On pig dynein axonemal light chain 4, the surface covered by our nanobody runs from the N-terminal tail, over a short helix and a hydrophobic loop, to a longer helix rich in glutamate.

The target sequence is: MGETEGKKDEADYKRLQTFPLVRHSDMPEEMRVETMELCVTACEKFSNNNESAAKMIKETMDKKFGSSWHVVIGEGFGFEITHEVKNLLYLYFGGTLAVCVWKCS

The starting nanobody is: EVQLVESGGGLVQPGRSLTLSCAASGFTVKLYIMGWYRQAPGKQRELVAAIYLRHTMDADSVKGRFTISRDNAKNSIYLQMNSLRPEDTALYYCARFETEDAEIVYVYWGQGTQVTVSS

Predicted structure:
């Protein structure tokens, strides 16, 4: 039987902040994980070129889930968008990099 | 109904290897940050390793010796422990981390499996 405990100390928290962490998403669980894996793959492959990473994500999402997908990658930006229900993923990873992926015709 | 069941602990000699297993039920492991904690006698629990998607991390005290992995088909995680030392003696816990808004809010863990490294 598992145990439940409250928030752990900040050292554990800081070490895990380098993981990709969802800030907000309404995607179904399997779609969310698949999309997160794609985002991580693209950003690692194009670690010095966010435009190339975004292009890879968009093209893959268009083929897999139908068009039209949109992608923003960066740090310290604000945004406001309209998206189709169940087709938004907003995540952080690496401590500072934000990736927002959404579908809107 | 969430359960984490650790296994694979035992008594081993220094320098040997051991693989710990954690079978999860009531949830899908690939959807969560999963990890291993350990607690040595008289010490606080410490995070040893964690895995999420394709990312892993491990504590400096075990770097290069321990490897965490996940098998999605078996809904399980593992800890491969090589070059074991007496100071690795501890109760090892499988853990599931809960997140909200890109923050860790809770850690759940099981009853643990004992690893004892001695001559």
């Amino acid at each position: 039987m598992g145990e439940t405990e409250g928030k752990k100390d900040e050292a554990d928290y800081k070490r895990l902040q380098t993981f990709p962490l969802v800030r907000h998403s309404d995607m179904p669980e399997e779609m969310r994980v698949e999309t997160m894996e794609l985002c991580v793959t693209a950003c690692e492959k194009f670690s010095n070129n966010n435009e190339s990473a975004a292009k890879m994500i968009k093209e893959t999402m268009d083929k897999k889930f139908g068009s039209s997908w949109h992608v923003v990658i960066g740090e310290g930006f604000g945004f406001e968008i309209t998206h189709e229900v169940k087709n938004l993923l907003y995540l952080y990873f690496g401590g500072t990099l934000a990736v927002c992926v959404w579908k809107c015709s | 109904e969430v359960q984490l069941v650790e296994s694979g602990g035992g008594l081993v000699q220094p320098g040997r290897s051991l693989t710990l297993s954690c079978a999860a039920s009531g949830f899908t492991v690939k959807l969560y940050i999963m990890g291993w904690y350990r607690q040595a006698p008289g010490k606080q629990r410490e995070l040893v390793a964690a895995i999420y998607l394709r990312h892993t991390m491990d504590a400096d005290s075990v770097k290069g010796r321990f490897t965490i992995s996940r098998d999605n088909a078996k809904n399980s995680i593992y800890l491969q422990m090589n070059s074991l030392r007496p100071e690795d003696t501890a109760l090892y816990y499988c853990a599931r981390f809960e997140t909200e808004d890109a923050e860790i809010v809770y850690v759940y863990w099981g009853q643990g499996t004992q690893v004892t490294v001695s001559s």

Structures and binding effects alike come from a prediction model, and none is measured. Residues are numbered sequentially along each chain, without an antibody scheme. Each mutant is compared with the parent sequence, meaning the best design so far.

What should we expect from L53→Y with T56→A? In CDR2, L53 rests against target P20, M36 and E37, while T56 grazes F19. Predicted binding is probably diminished, so the parent sequence stays. Y53 trades the leucine's contacts for target V33 and may fit poorly, though the replacements are not tested separately.

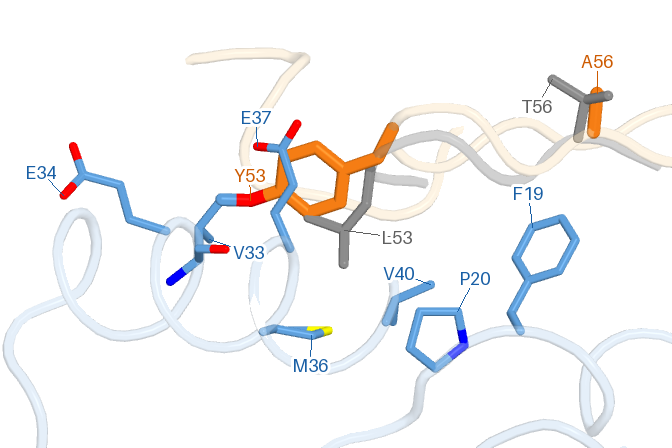
L53→Y and T56→A near target F19, P20, V33 and M36, with old side chains gray, new ones orange and target residues blue. Only one of the repeated predictions is pictured each time, with dashes for its possible hydrogen bonds; a bond that most other predictions lack is treated as absent in the text.

Tighter, looser or the same for D101→Y, where the CDR3 aspartate only brushes target V22 and R23? About the same, by prediction, and it is not kept. The tyrosine lies against target R23, apparently adding little.

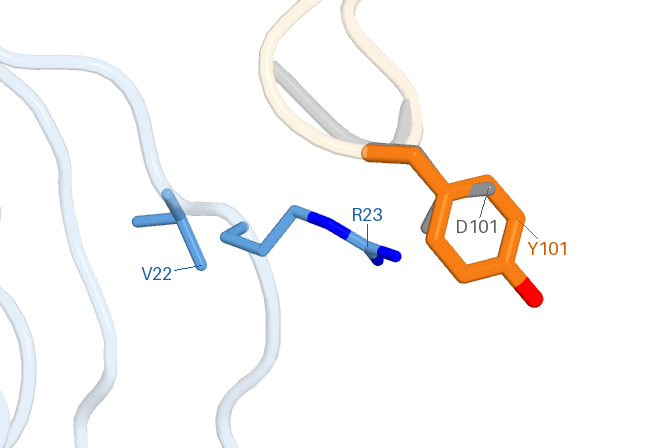
D101→Y beside target V22 and R23.

Would R54→T with V107→I bind more weakly or more strongly? R54 hydrogen-bonds to target T41 and pairs with E44, while V107 bonds backbone to backbone with target E5. Probably neither, the model says, so we keep the parent sequence. Both new residues make only glancing contact, but a salt bridge from binder D101 to target R23 may compensate.

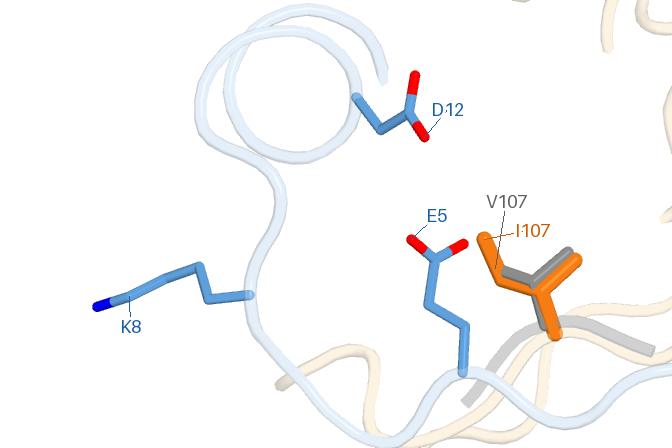
V107→I near target E5, K8 and D12.

What is the likely effect of L53→I with V105→Y? L53 touches target P20, M36 and E37, and V105 has no steady partner. Little change is expected, and neither is retained. The pose shifts, with I53 losing target P20 and Y105 gaining a backbone bond to target G6, perhaps an even trade.

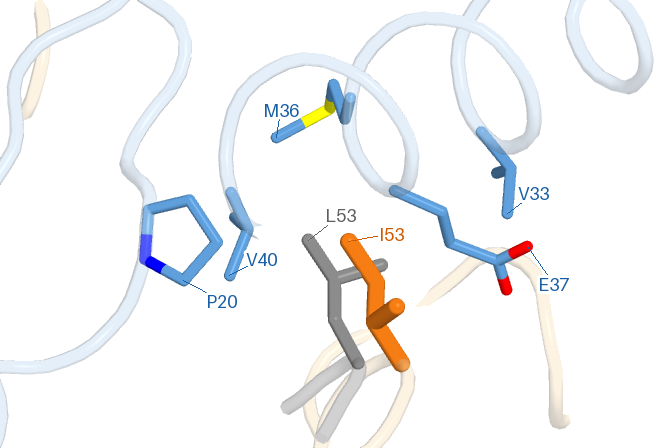
L53→I among target P20, M36 and E37.

What is your verdict on Y52→M, L53→Y and V107→H? Binder Y52 and L53 together cover target F19, P20, M36 and E37, and V107 holds the backbone of E5. Looser, says the prediction, and the mutant is dropped. In a shifted pose, M52 keeps only target M36, Y53 meets V33 and E37, and H107 meets G2. Reduced packing on target F19 and P20 could be responsible, as could the lost bonds of binder R54.

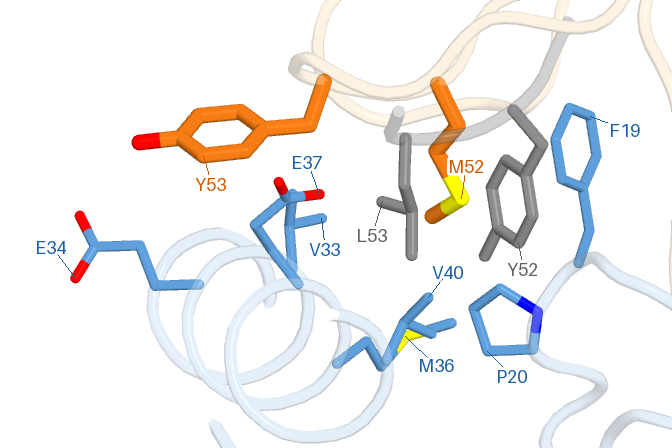
Y52→M and L53→Y near target F19, P20, V33 and M36.

Is binding weaker or stronger with L31→Y, where the CDR1 leucine lies on target E29 and V33? Stronger, by prediction, and this becomes the parent sequence. Y31 keeps both contacts while adding packing and a hydrogen bond to target E30. A ring tipped with a hydroxyl plausibly suits a spot where valine sits among glutamates.

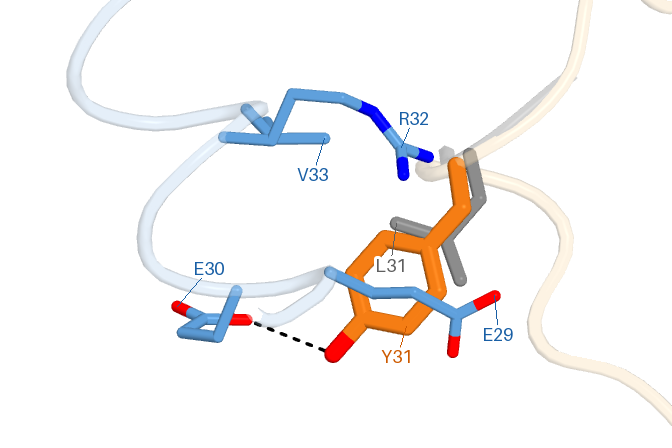
L31→Y beside target E29, E30 and V33.

What might V105→K do, given that this CDR3 valine only skims target K7? It is expected to have no real effect and is left behind. The lysine likewise skims target G6 and K7, probably too peripheral to matter.

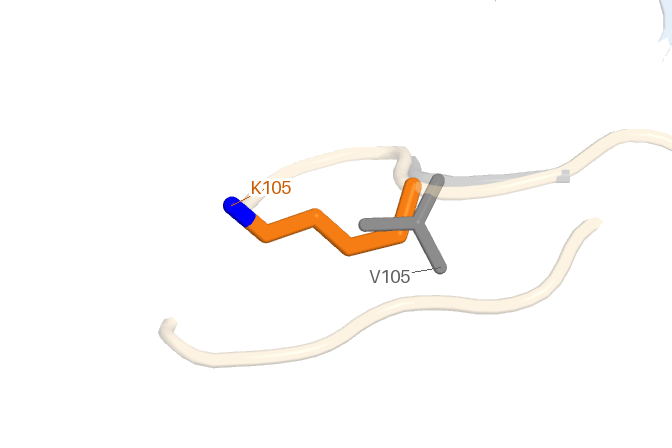
V105→K, with no target residue close enough to draw.

Tighter, looser or unchanged with A102→I? This CDR3 alanine touches target R23 and Y92, and its backbone bonds to Y13 and V22. Essentially unchanged in the model, so alanine stays. I102 lies against target L21 and R23 and preserves the V22 bond, which may matter more than side-chain size.

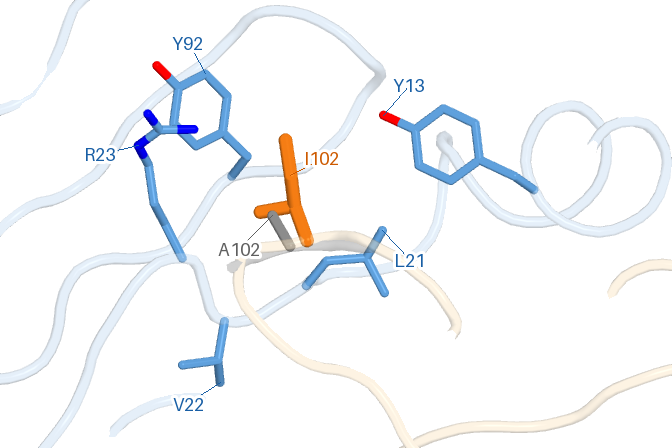
A102→I among target L21, V22, R23 and Y92.

Would K30→L, A50→I and R54→V weaken or strengthen binding? K30 forms a salt bridge with target E30, A50 touches F19, and R54 hydrogen-bonds to T41. The prediction is far weaker, and none is kept. I50 reaches target L16 as well as F19, and V54 moves to E37, but binder positions 30 and 31 both lose their bonds to target E30. Removing positive charges opposite an acidic helix is a plausible cause, as is crowding at position 50.

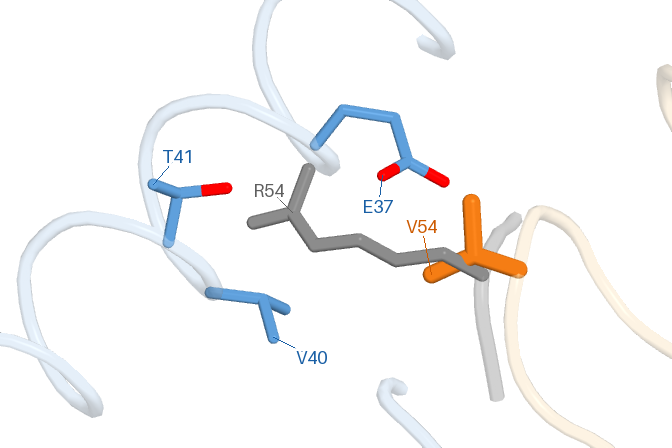
R54→V near target E37, V40 and T41.

What do you expect of R54→H with V107→W, where R54 bonds to target T41 and V107 now leans on K8? They are expected to diminish binding, so the parent sequence stands. H54 bonds to target E44, and W107 spreads over the target's tail and Y13. These gains do not explain the result, though binder M57, D101 and A102 lose contacts elsewhere.

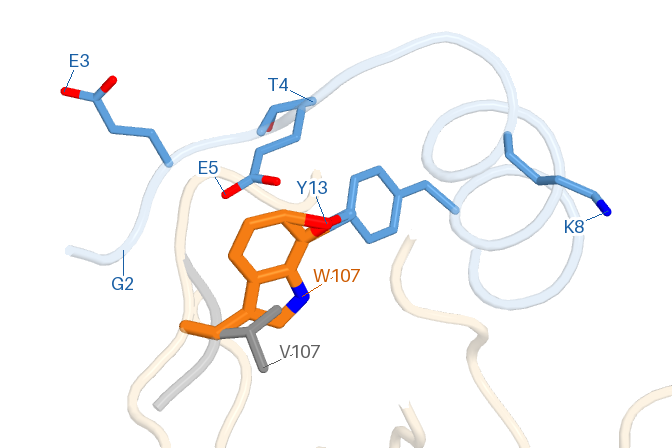
V107→W beside target G2, E3, T4, E5 and Y13.

How would you call I104→V with Y106→S? In CDR3, I104 contacts target K8 and L16, while Y106 brushes E5 and G6. Tighter, as modelled, and both are carried forward. V104 sits against target Y13 and L16, and S106 stays marginal. Smaller side chains may let the loop settle against the short helix, but neither can take the credit alone.

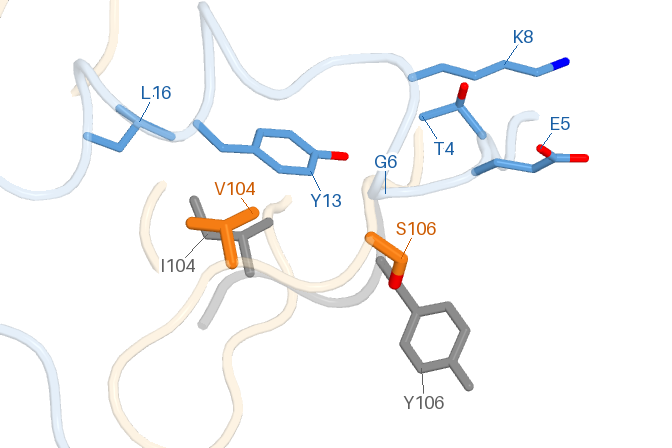
I104→V and Y106→S near target G6, K8, Y13 and L16.

Weaker or stronger with M57→T, D58→Y and V107→A? M57 covers target R15, L16 and F19, while the backbones of D58 and V107 bond to target R15 and T4 respectively. Roughly equal, by prediction, so the mutant is set aside. T57 gives up target L16 and Y58 loses the R15 bond, perhaps offset by a new backbone bond from A107 to target Y13.

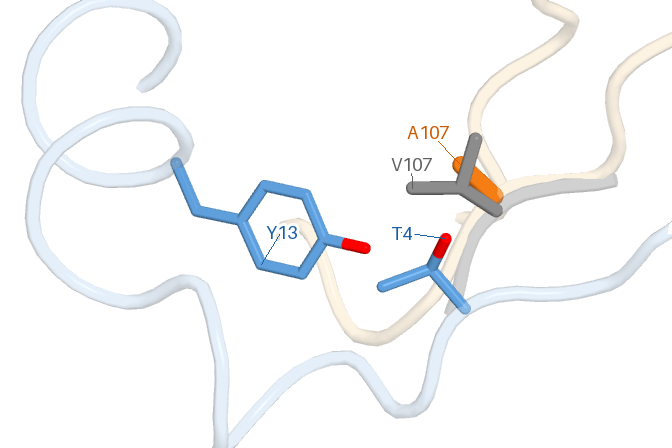
V107→A beside target T4 and Y13.

What effect should D101→Q with V104→Q have? D101 hardly reaches target V22 and R23, whereas V104 rests on Y13 and L16. They are expected to diminish binding greatly and are discarded. Q101 gains bonds to target R23 and H24, but Q104 turns away to K8 and E10. A polar residue abandoning the hydrophobic patch is a likely cause, though it is not isolated here.

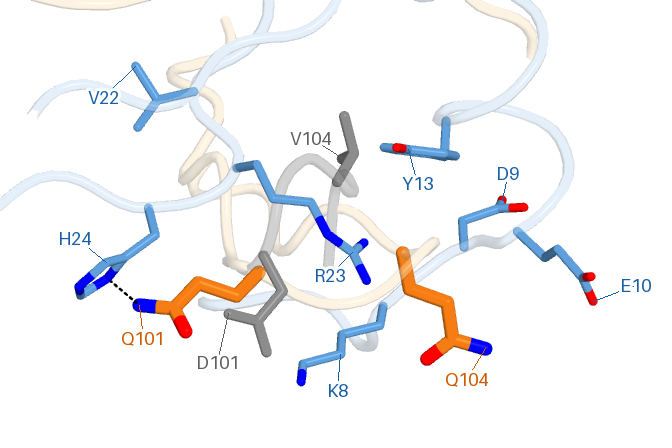
D101→Q and V104→Q near target K8, E10, Y13, R23 and H24.

Tighter, looser or the same for K30→R, M57→T and V107→A? K30 pairs with target E30, M57 covers R15, L16 and F19, and V107 bonds to the backbone of T4. Slightly tighter in the prediction, giving a new parent sequence. R30 bridges target E30 and E37 and touches V33, T57 keeps only F19, and the A107 backbone bonds to Y13. The other two replacements were neutral alongside D58→Y, which hints, without proof, that arginine's reach helps.

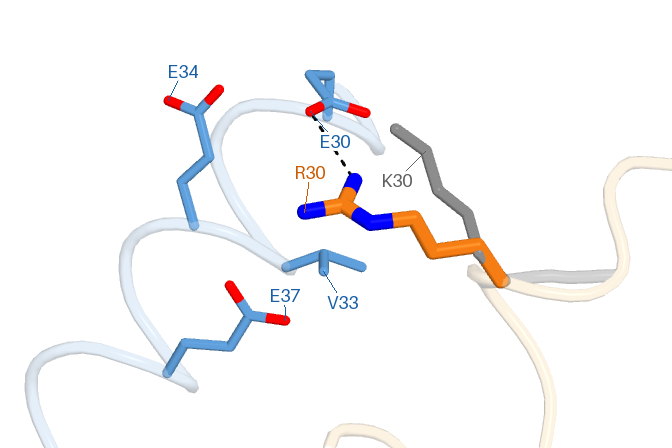
K30→R beside target E30, V33 and E37.

Would F97→A with A107→I come out weaker or stronger? F97, in CDR3, presses on target Y13 and L16, and the A107 backbone bonds to Y13. Weaker, the model predicts, and neither is adopted. I107 touches target Y13 and bonds to the E5 backbone, but A97 scarcely reaches L16. Losing the ring may leave a gap, though both replacements could contribute.

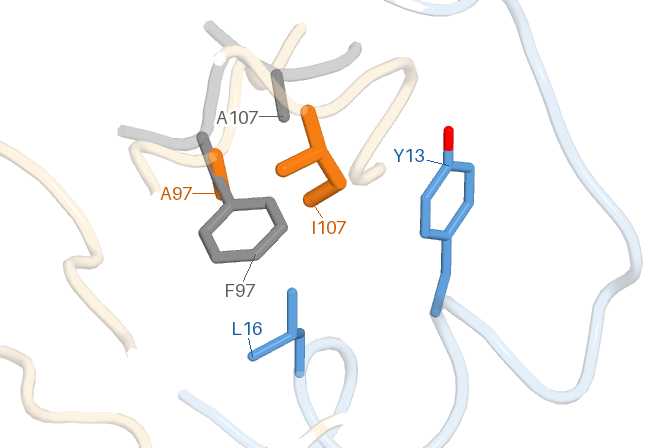
F97→A and A107→I near target Y13 and L16.

What should follow from H55→L? This CDR2 histidine lies on target F19, P20 and V40 and hydrogen-bonds to E44. The replacement is expected to enhance binding and joins the parent sequence. Leucine keeps the packing and loses the hydrogen bond, suggesting that these nonpolar neighbours favor a side chain that is easier to bury.

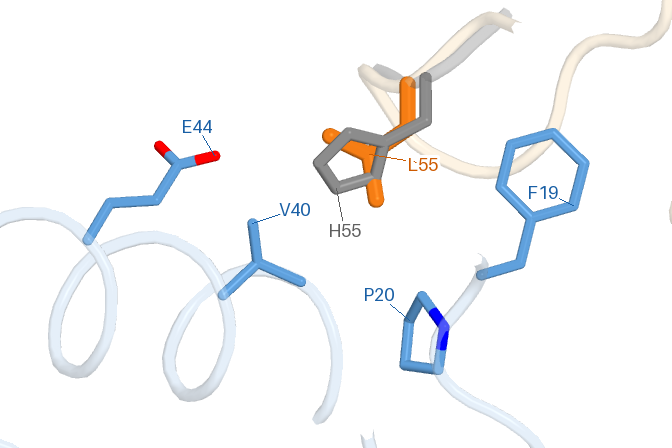
H55→L among target F19, P20, V40 and E44.

What is the verdict on R30→F, where arginine pairs with target E30 and E37 and touches V33? Looser, by prediction, so arginine remains. Phenylalanine holds only target V33, and binder Y31 also loses E30. The positive charge probably anchors CDR1 to the acidic helix.

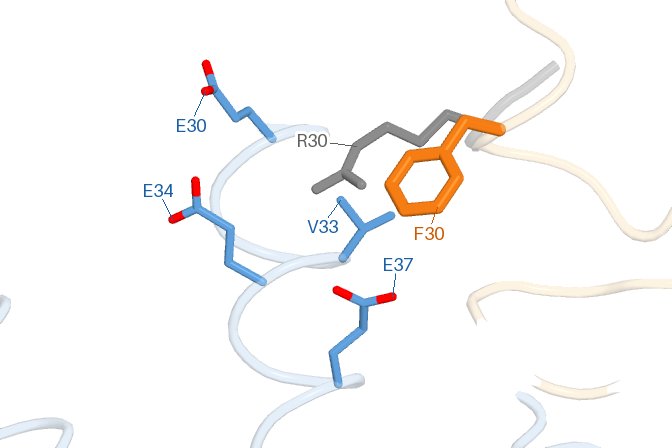
R30→F beside target E30, V33 and E37.

The best design overall carries K30→R, L31→Y, H55→L, M57→T, I104→V, Y106→S and V107→A. It is predicted to bind far better than the start, with a confidently modelled interface.

Its sequence is: EVQLVESGGGLVQPGRSLTLSCAASGFTVRYYIMGWYRQAPGKQRELVAAIYLRLTTDADSVKGRFTISRDNAKNSIYLQMNSLRPEDTALYYCARFETEDAEVVSAYWGQGTQVTVSS

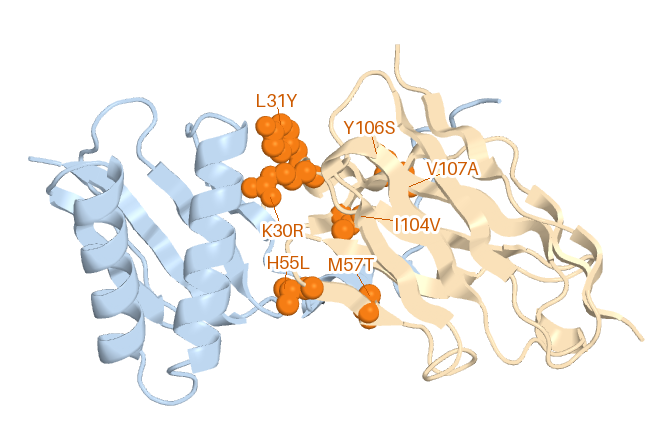
The whole final complex, with the target pale blue, the binder pale orange and side chains that differ from the start as orange spheres.

What, then, does this target want from a binder? Opposite its acidic helix, the predictions favor a positive residue at binder position 30, where arginine reaches target E30 and E37, and a tyrosine at 31 that both packs and hydrogen-bonds. Over target F19, P20, M36 and V40, they favor the hydrophobic surface of binder Y52, L53 and L55. In CDR3, they favor nonpolar F97 and V104 against target Y13 and L16, with the backbone of binder A102 paired to target V22.

Binder positions 101, 102 and 105 tolerate the single replacements tried, with no predicted gain. The predictions argue against removing the charge at 30. Less certainly, since these come with other changes, they also argue against tyrosine at 53, large rings at 107, a polar residue at 104 and loss of the aromatic rings at 52 or 97.